# Shaping a minibinder against a Parvularcula flagellar protein

The starting design was an 86-residue minibinder with three helices, two of which lay against its target, a flagellar protein from Parvularcula.

Target: MGLRLRLRPNERIIVNGCVLTNGDRRNTITVSSFGQVLRGKYVLQPEDAKTPIRRLYFTIQMLLISGCDDKMLRHASKLGAFVFTHMEDDDERADLLQAMDMVHLRDFYKALVKLHPLLELGQEAEEATEVPSELEAENQAFHAAVQERMTSKSMERAHG

Starting design: QEEEEEIIKEVIKILKKFLKKLLKLLKGTSLSKEAVRAFRLLLRYLDIIEEDNDDDDFEEFIEFYIFFIEYIFKQFFKRRRKRRRR

Predicted complex (target, then binder):
């Protein structure tokens, strides 16, 4: 029924967004009711958040602890978009997108659980990827249409 | 400068409106869950760029936009292939 946790000396865990720090000796606690628990490898340290995806994870971890800060939520979304564009595997991209949906629904715990398997991926240097010529042409056409609309808007402001 | 920044913000507003309308029209059809999620993240990113006054974000946005659209097309074609096999 309860979740029994055997804590190492000075171990930090996160329970329902609260950071608990164990004392100087090994102790056992029981989470007797419903609780979202992060411990061990699931708690990322600041010094381990060096890659973009680990920075994203750490930002979401901070959101879980802080109870949601709009500035930090925006930062997580920008990091999510950045990580998305630098991923190569579409299955990994799908997992990232699910996690980002969870972030936007403010379910940070589930987002962290979803992201964790991805943290060991992408430890290699990130590289720019070339855009297929067909998609580049489509994007250029779309971009040109947007620019044309912006030009019309600018003229309206000048005359209005 | 300030004039270029205002043009960028207007472009972003137009793009957001277009993408939201497109997503709404496509959600009731055969668009995959993955494509919908990509649309959402892209729209979220555009909201942030619009609120931020950082011109460097626009260049990065163009690169991000291309990758999102590529992914969305890929998911759309993948789903249509499954339908044809039925």
């Amino acid at each position: 029924m309860g979740l029994r946790l055997r804590l190492r000396p000075n171990e930090r865990i996160i329970v329902n967004g609260c950071v608990l720090t164990n004392g100087d000796r090994r102790n056992t606690i029981t989470v007797s009711s419903f609780g979202q628990v992060l411990r061990g490898k699931y708690v990322l340290q600041p010094e381990d958040a060096k890659t973009p995806i680990r920075r994203l994870y750490f930002t979401i971890q901070m959101l879980l602890i802080s109870g949601c800060d709009d500035k930090m939520l925006r930062h997580a979304s920008k990091l999510g978009a950045f990580v998305f564009t630098h991923m190569e595997d579409d299955d990994e991209r799908a997992d990232l997108l699910q996690a980002m949906d969870m972030v936007h629904l403010r379910d940070f715990y589930k987002a962290l659980v979803k992201l964790h398997p991805l943290l060991e991926l992408g430890q290699e240097a990130e590289e720019a990827t070339e855009v297929p010529s067909e998609l580049e042409a489509e994007n250029q056409a779309f971009h040109a249409a947007v620019q044309e609309r912006m030009t019309s808007k600018s003229m309206e402001r000048a005359h209005g | 400068q300030e004039e270029e920044e205002e043009i960028i913000k207007e472009v972003i507003k137009i793009l957001k409106k277009f993408l939201k309308k497109l997503l709404k029209l496509l959600k009731g059809t055969s668009l995959s869950k993955e494509a919908v999620r990509a649309f959402r993240l892209l729209l979220r990113y555009l909201d942030i760029i619009e609120e931020d006054n950082d011109d460097d974000d626009f260049e990065e946005f163009i690169e991000f936009y291309i990758f999102f659209i590529e992914y969305i097309f890929k998911q759309f074609f993948k789903r249509r292939r499954k339908r044809r096999r039925r």

Every structure and binding outcome here was predicted, and none was measured.

Binder helix 2 ran from the target's acidic Asp101, past nonpolar Leu97 and Met100, to basic Arg74 and Lys78. Helix 3 laid aromatic rings over target Ala81, Phe84 and Thr85. Each design was made from and compared with the reference, the best design so far.

## 1. Positions 11, 41, 71 and 75

This design put tryptophan in place of Val11 and Tyr71, phenylalanine in place of Leu41, and histidine in place of Gln75. Leu41 had touched target Leu97 and Met100, and Tyr71 target Phe84, Asp90, Arg93 and Leu97. Introducing all four gave no real shift in predicted binding.

Phe41 added target Ala81 and Trp71 hydrogen-bonded to target Asp90, but the binder moved and lost packing elsewhere. Gains and losses may have cancelled.

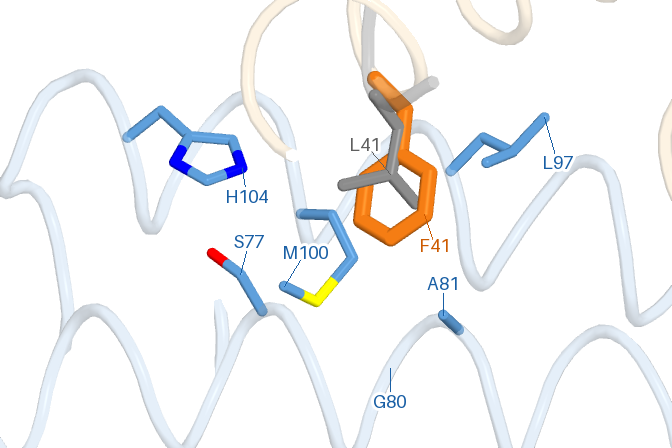
Phenylalanine (orange) in place of Leu41 (gray), with target residues (blue) including Ala81, Leu97 and Met100. These views use one predicted model apiece and draw its polar contacts as dashes; the description keeps to bonds found in a majority of the models.

## 2. Position 18

Tyrosine went in place of Phe18, which had no steady target contact. What this did to predicted binding was essentially nothing. The new ring also stayed clear of the target, presumably leaving its hydroxyl nothing to contribute.

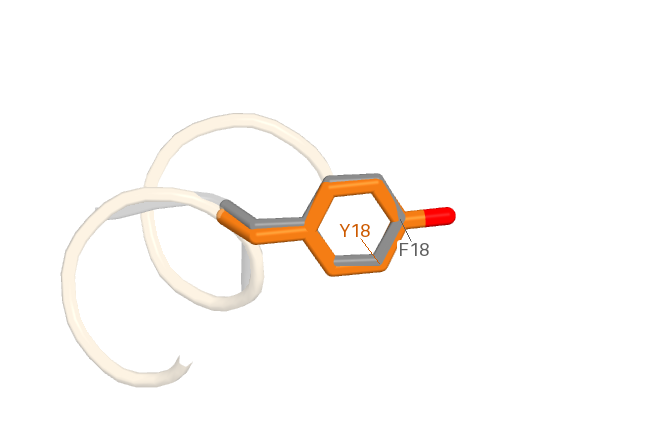
Tyrosine in place of Phe18, with no target residue nearby.

## 3. Position 68

Tyrosine went in place of Phe68, which had rested on target Ala81, Phe84 and Thr85. As a variant of the reference, it was a weaker predicted binder. The pose moved and the ring lost Thr85, suggesting that a hydroxyl fitted poorly on this largely nonpolar patch.

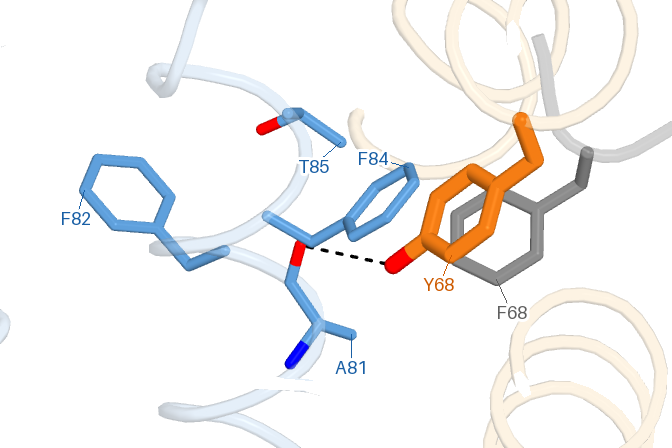
Tyrosine in place of Phe68, beside target Ala81, Phe84 and Thr85.

## 4. Positions 68, 71 and 74

The mutations were leucine in place of Phe68, aspartate in place of Tyr71, and glycine in place of Lys74. Both rings had touched target Phe84, and the lysine had paired with target Asp90. The design behaved as a severely compromised binder in prediction.

No reliable pose emerged. Lost aromatic packing, a missing salt bridge and a new negative charge near Asp90 were all plausible causes.

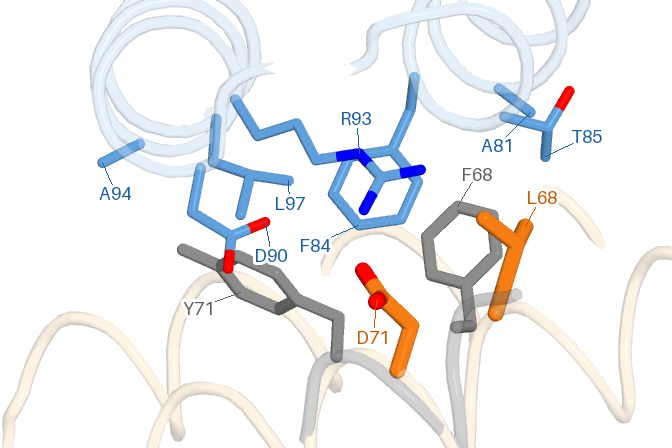
Aspartate in place of Tyr71 and leucine in place of Phe68, overlaid on the earlier pose near target Phe84 and Asp90.

## 5. Positions 7, 58 and 71

Glutamate went in place of Ile7, leucine in place of Phe58, and tryptophan in place of Tyr71. Only Tyr71 had steadily touched the target. With these mutations, the complex was expected to be less stable.

The binder could not be placed with confidence. Design 1 had accommodated Trp71, so the other mutations may have disturbed the binder's own packing.

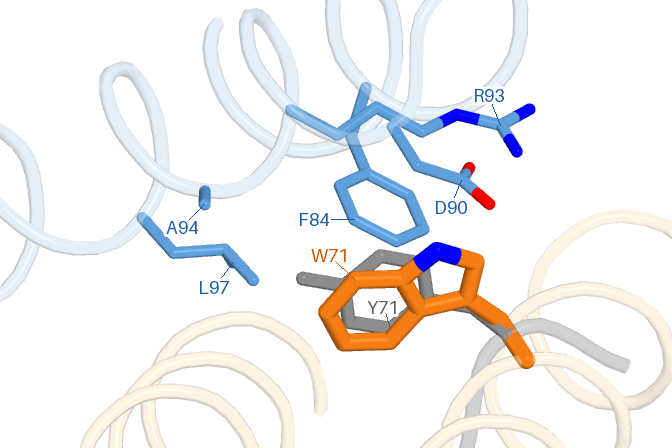
Tryptophan in place of Tyr71, overlaid on the earlier pose near target Phe84, Asp90 and Arg93.

## 6. Positions 10, 14, 38 and 73

This design had tyrosine in place of Glu10, glutamine in place of Ile14, tryptophan in place of Ala38, and lysine in place of Phe73. Only Ala38 had met the target, at Leu97. By prediction, it probably bound far less strongly.

Its placement was uncertain. Tryptophan may have crowded the interface, or the two new polar residues at 14 and 73 may have loosened the fold.

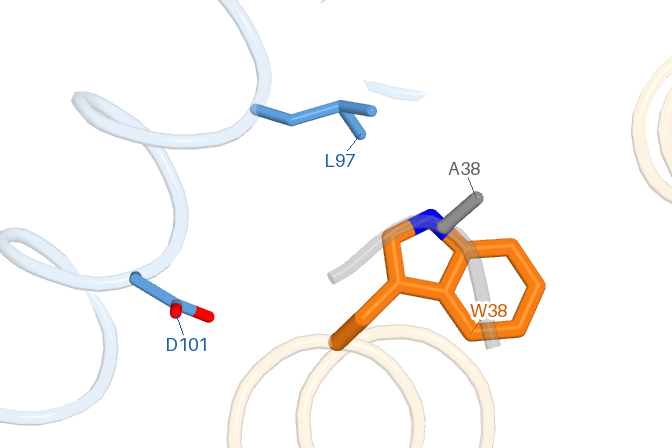
Tryptophan in place of Ala38, overlaid on the earlier pose near target Leu97 and Asp101.

## 7. Positions 37, 68, 73 and 74

Phenylalanine went in place of Arg37, leucine in place of Phe68, tyrosine in place of Phe73, and histidine in place of Lys74. Arg37 and Lys74 had formed salt bridges with target Asp101 and Asp90, respectively. Introducing these brought a steep decline in predicted binding.

The model settled on no dependable arrangement. As in design 4, removing both Phe68 and Lys74 was a possible cause.

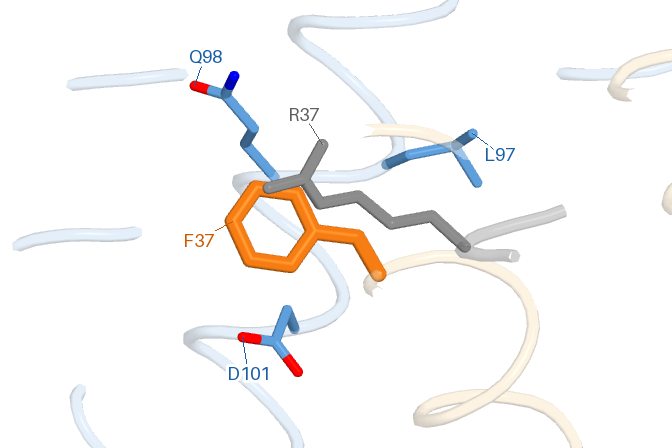
Phenylalanine in place of Arg37, with target Leu97, Gln98 and Asp101.

## 8. Position 41

Phenylalanine in place of Leu41, the neighbor of target Leu97 and Met100, now came alone. What it did to predicted binding was improve it greatly, and this became the reference.

The ring kept both contacts and added target Ser77 and Ala81, probably filling the space between two target helices better. The pose shifted and binder Arg37 lost its salt bridge, apparently an affordable price. In design 1, the accompanying mutations had evidently masked this benefit.

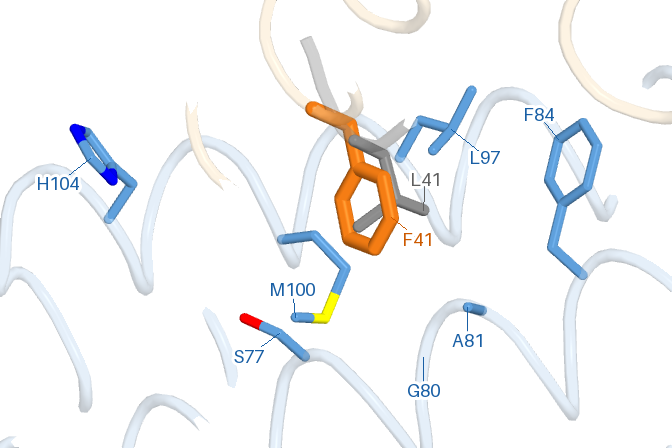
Phenylalanine in place of Leu41, among target Ser77, Ala81, Leu97 and Met100.

## 9. Positions 44, 45, 71 and 78

The binder received tyrosine in place of Arg44, glutamine in place of Tyr45, valine in place of Tyr71, and histidine in place of its own Lys78. Arg44 had engaged target Asp101 and His104, and Tyr45 target Ser77 and Lys78. This variant of the reference was a much weaker predicted binder.

Tyr44 lacked the salt bridge, Val71 missed target Asp90 and Leu97, and Gln45 traded packing for hydrogen bonds to Ser77. New polar contacts seemingly could not repay the lost aromatic packing.

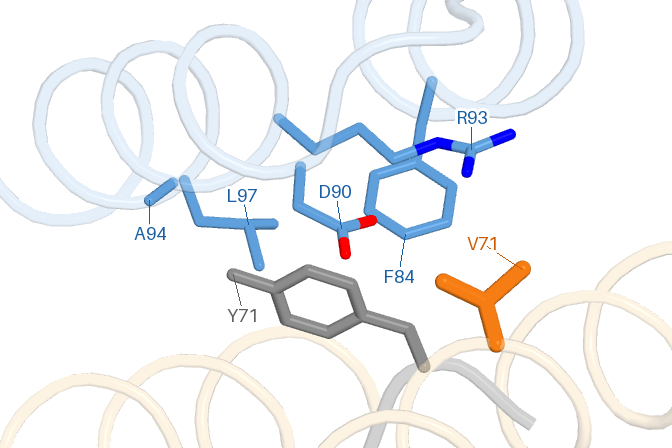
Valine in place of Tyr71, with target Phe84, Asp90, Arg93 and Leu97.

## 10. Position 55

Asparagine went in place of Asp55, which had no lasting target contact. The design behaved in prediction as a binder equivalent to the reference. Asn55 also found no partner, and binder Arg37 regained its bridge to target Asp101 without evident benefit.

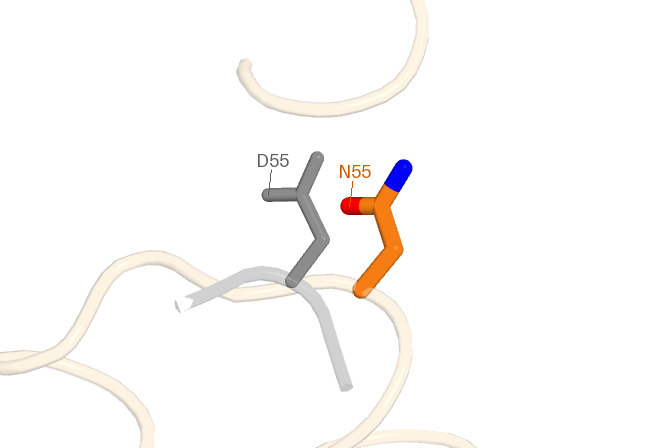
Asparagine in place of Asp55, with no target residue nearby.

## 11. Positions 41, 45 and 52

Tyrosine went in place of Phe41, glutamate in place of Tyr45, and glycine in place of Asp52. Their target partners had included Met100, Lys78 and Arg74, respectively. Once the binder acquired these, the modelled complex was far less stable.

In a shifted pose, Tyr41 kept only target Ala81, Glu45 merely grazed Lys78, and Gly52 lost the salt bridge to Arg74. The cost of burying a hydroxyl at 41 may have contributed.

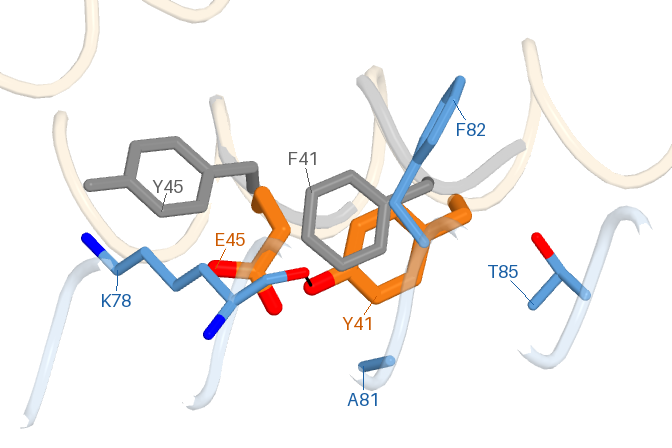
Tyrosine in place of Phe41 and glutamate in place of Tyr45, with target Lys78 and Ala81.

## 12. Positions 4, 37, 48 and 67

This design carried lysine in place of Glu4 and Phe67, leucine in place of Arg37, and alanine in place of Ile48. Arg37 had touched target Leu97 and Gln98, Ile48 target Arg74, and Phe67 target Thr85. By prediction, it probably bound more strongly, and it became the reference.

Leu37 lay against target Gln98 and Asp101, and Lys67 kept Thr85. Binder Ala48 and Asp52 both reached target Lys78, the latter through a salt bridge. The smaller alanine may have allowed a closer approach, though no mutation was tested alone.

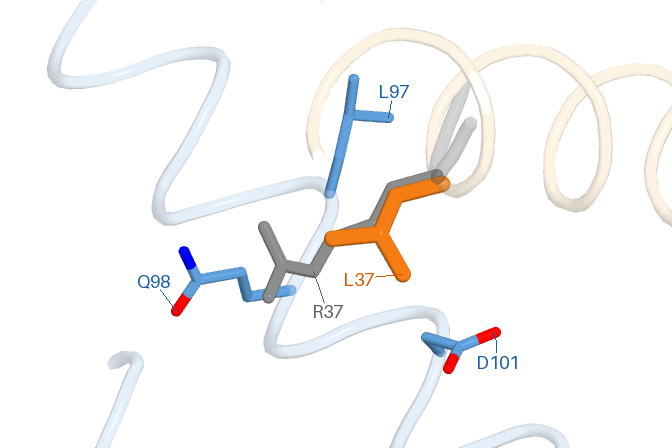
Leucine in place of Arg37, with target Leu97, Gln98 and Asp101.

## 13. Positions 34, 44, 45 and 57

Serine went in place of Glu34, tyrosine in place of Arg44, lysine in place of Tyr45, and glutamate in place of Asp57. Arg44 had touched target His104, while Tyr45 and Asp57 had met target Lys78. Introducing the four produced a sharp decline in predicted binding.

No trustworthy pose was found. Losing the ring at 45 echoed designs 9 and 11, and a lysine there may also have repelled target Lys78.

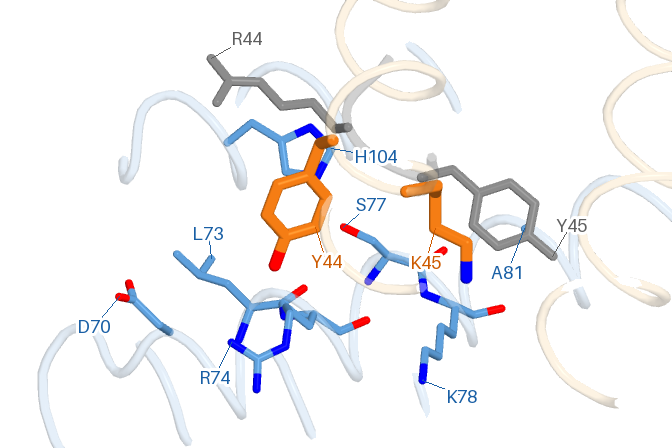
Tyrosine in place of Arg44 and lysine in place of Tyr45, overlaid on the earlier pose near target Lys78 and His104.

## 14. Positions 33, 51 and 64

The mutations were glutamate in place of Lys33, isoleucine in place of Glu51, and tyrosine in place of Phe64. Glu51 had touched target Arg74, and Phe64 target Ala81 and Phe84. Their effect on predicted binding was to improve it, making this the reference.

Tyr64 covered target Ala81, Phe82 and Thr85, Ile51 kept Arg74, and Glu33 stayed off the interface. Binder Phe68 also regained Ala81. Better packing was a plausible reason, but the credit could not be divided.

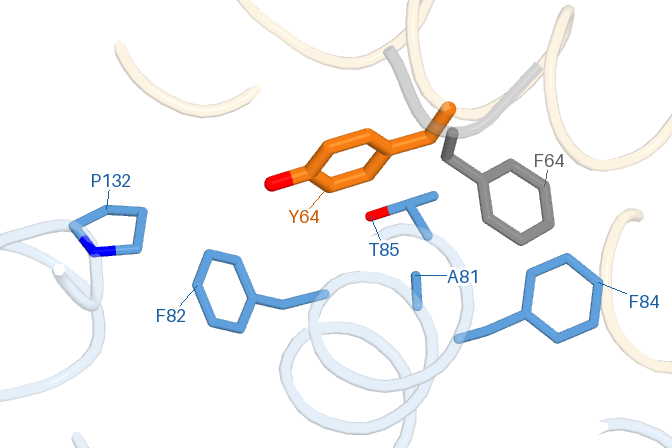
Tyrosine in place of Phe64, with target Ala81, Phe82 and Thr85.

## 15. Position 44

Isoleucine went in place of Arg44, which had leaned on target His104. As a variant of the reference, it was predicted to be about equally effective, and it was not kept. Ile44 retained that contact, suggesting that charge was dispensable here.

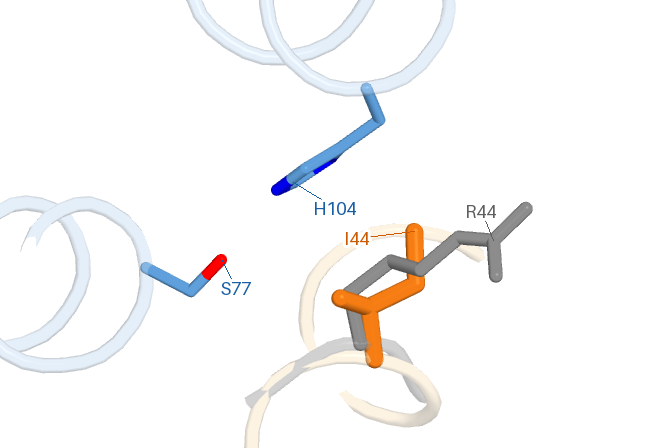
Isoleucine in place of Arg44, with target Ser77 and His104.

## What the predictions favored

Design 14 was the best overall, with a confidently modelled interface and far better predicted binding than the start. It combined the mutations of designs 8, 12 and 14.

Final design: QEEKEEIIKEVIKILKKFLKKLLKLLKGTSLSEEAVLAFRFLLRYLDAIEIDNDDDDFEEFIEYYIKFIEYIFKQFFKRRRKRRRR

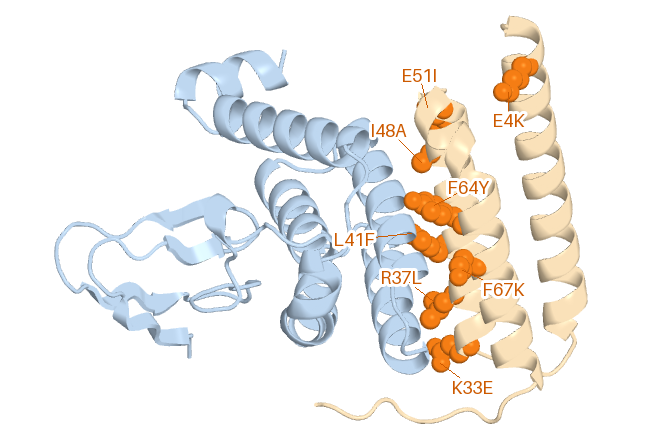
The final complex, with the target pale blue, the binder pale orange and the mutated side chains as orange spheres.

The predictions favored an aromatic center. Phenylalanine at binder position 41, between target Ala81, Leu97 and Met100, had the clearest support, and it was joined by Tyr45, Tyr64, Phe68 and Tyr71. Complementary charges bordered it: binder Asp52 and Asp57 faced the target's Arg74 and Lys78 patch, binder Lys74 and Lys78 met target Asp90, and binder Arg40 met target Asp101. Binder positions 37 and 44 accepted aliphatic side chains.

The predictions disfavored a hydroxyl at binder position 68. Less certainly, because the mutations came in groups, they also disfavored tyrosine at 41, bulk at 38, loss of the rings at 45, 68 or 71, and removal of the charges at 52 or 74.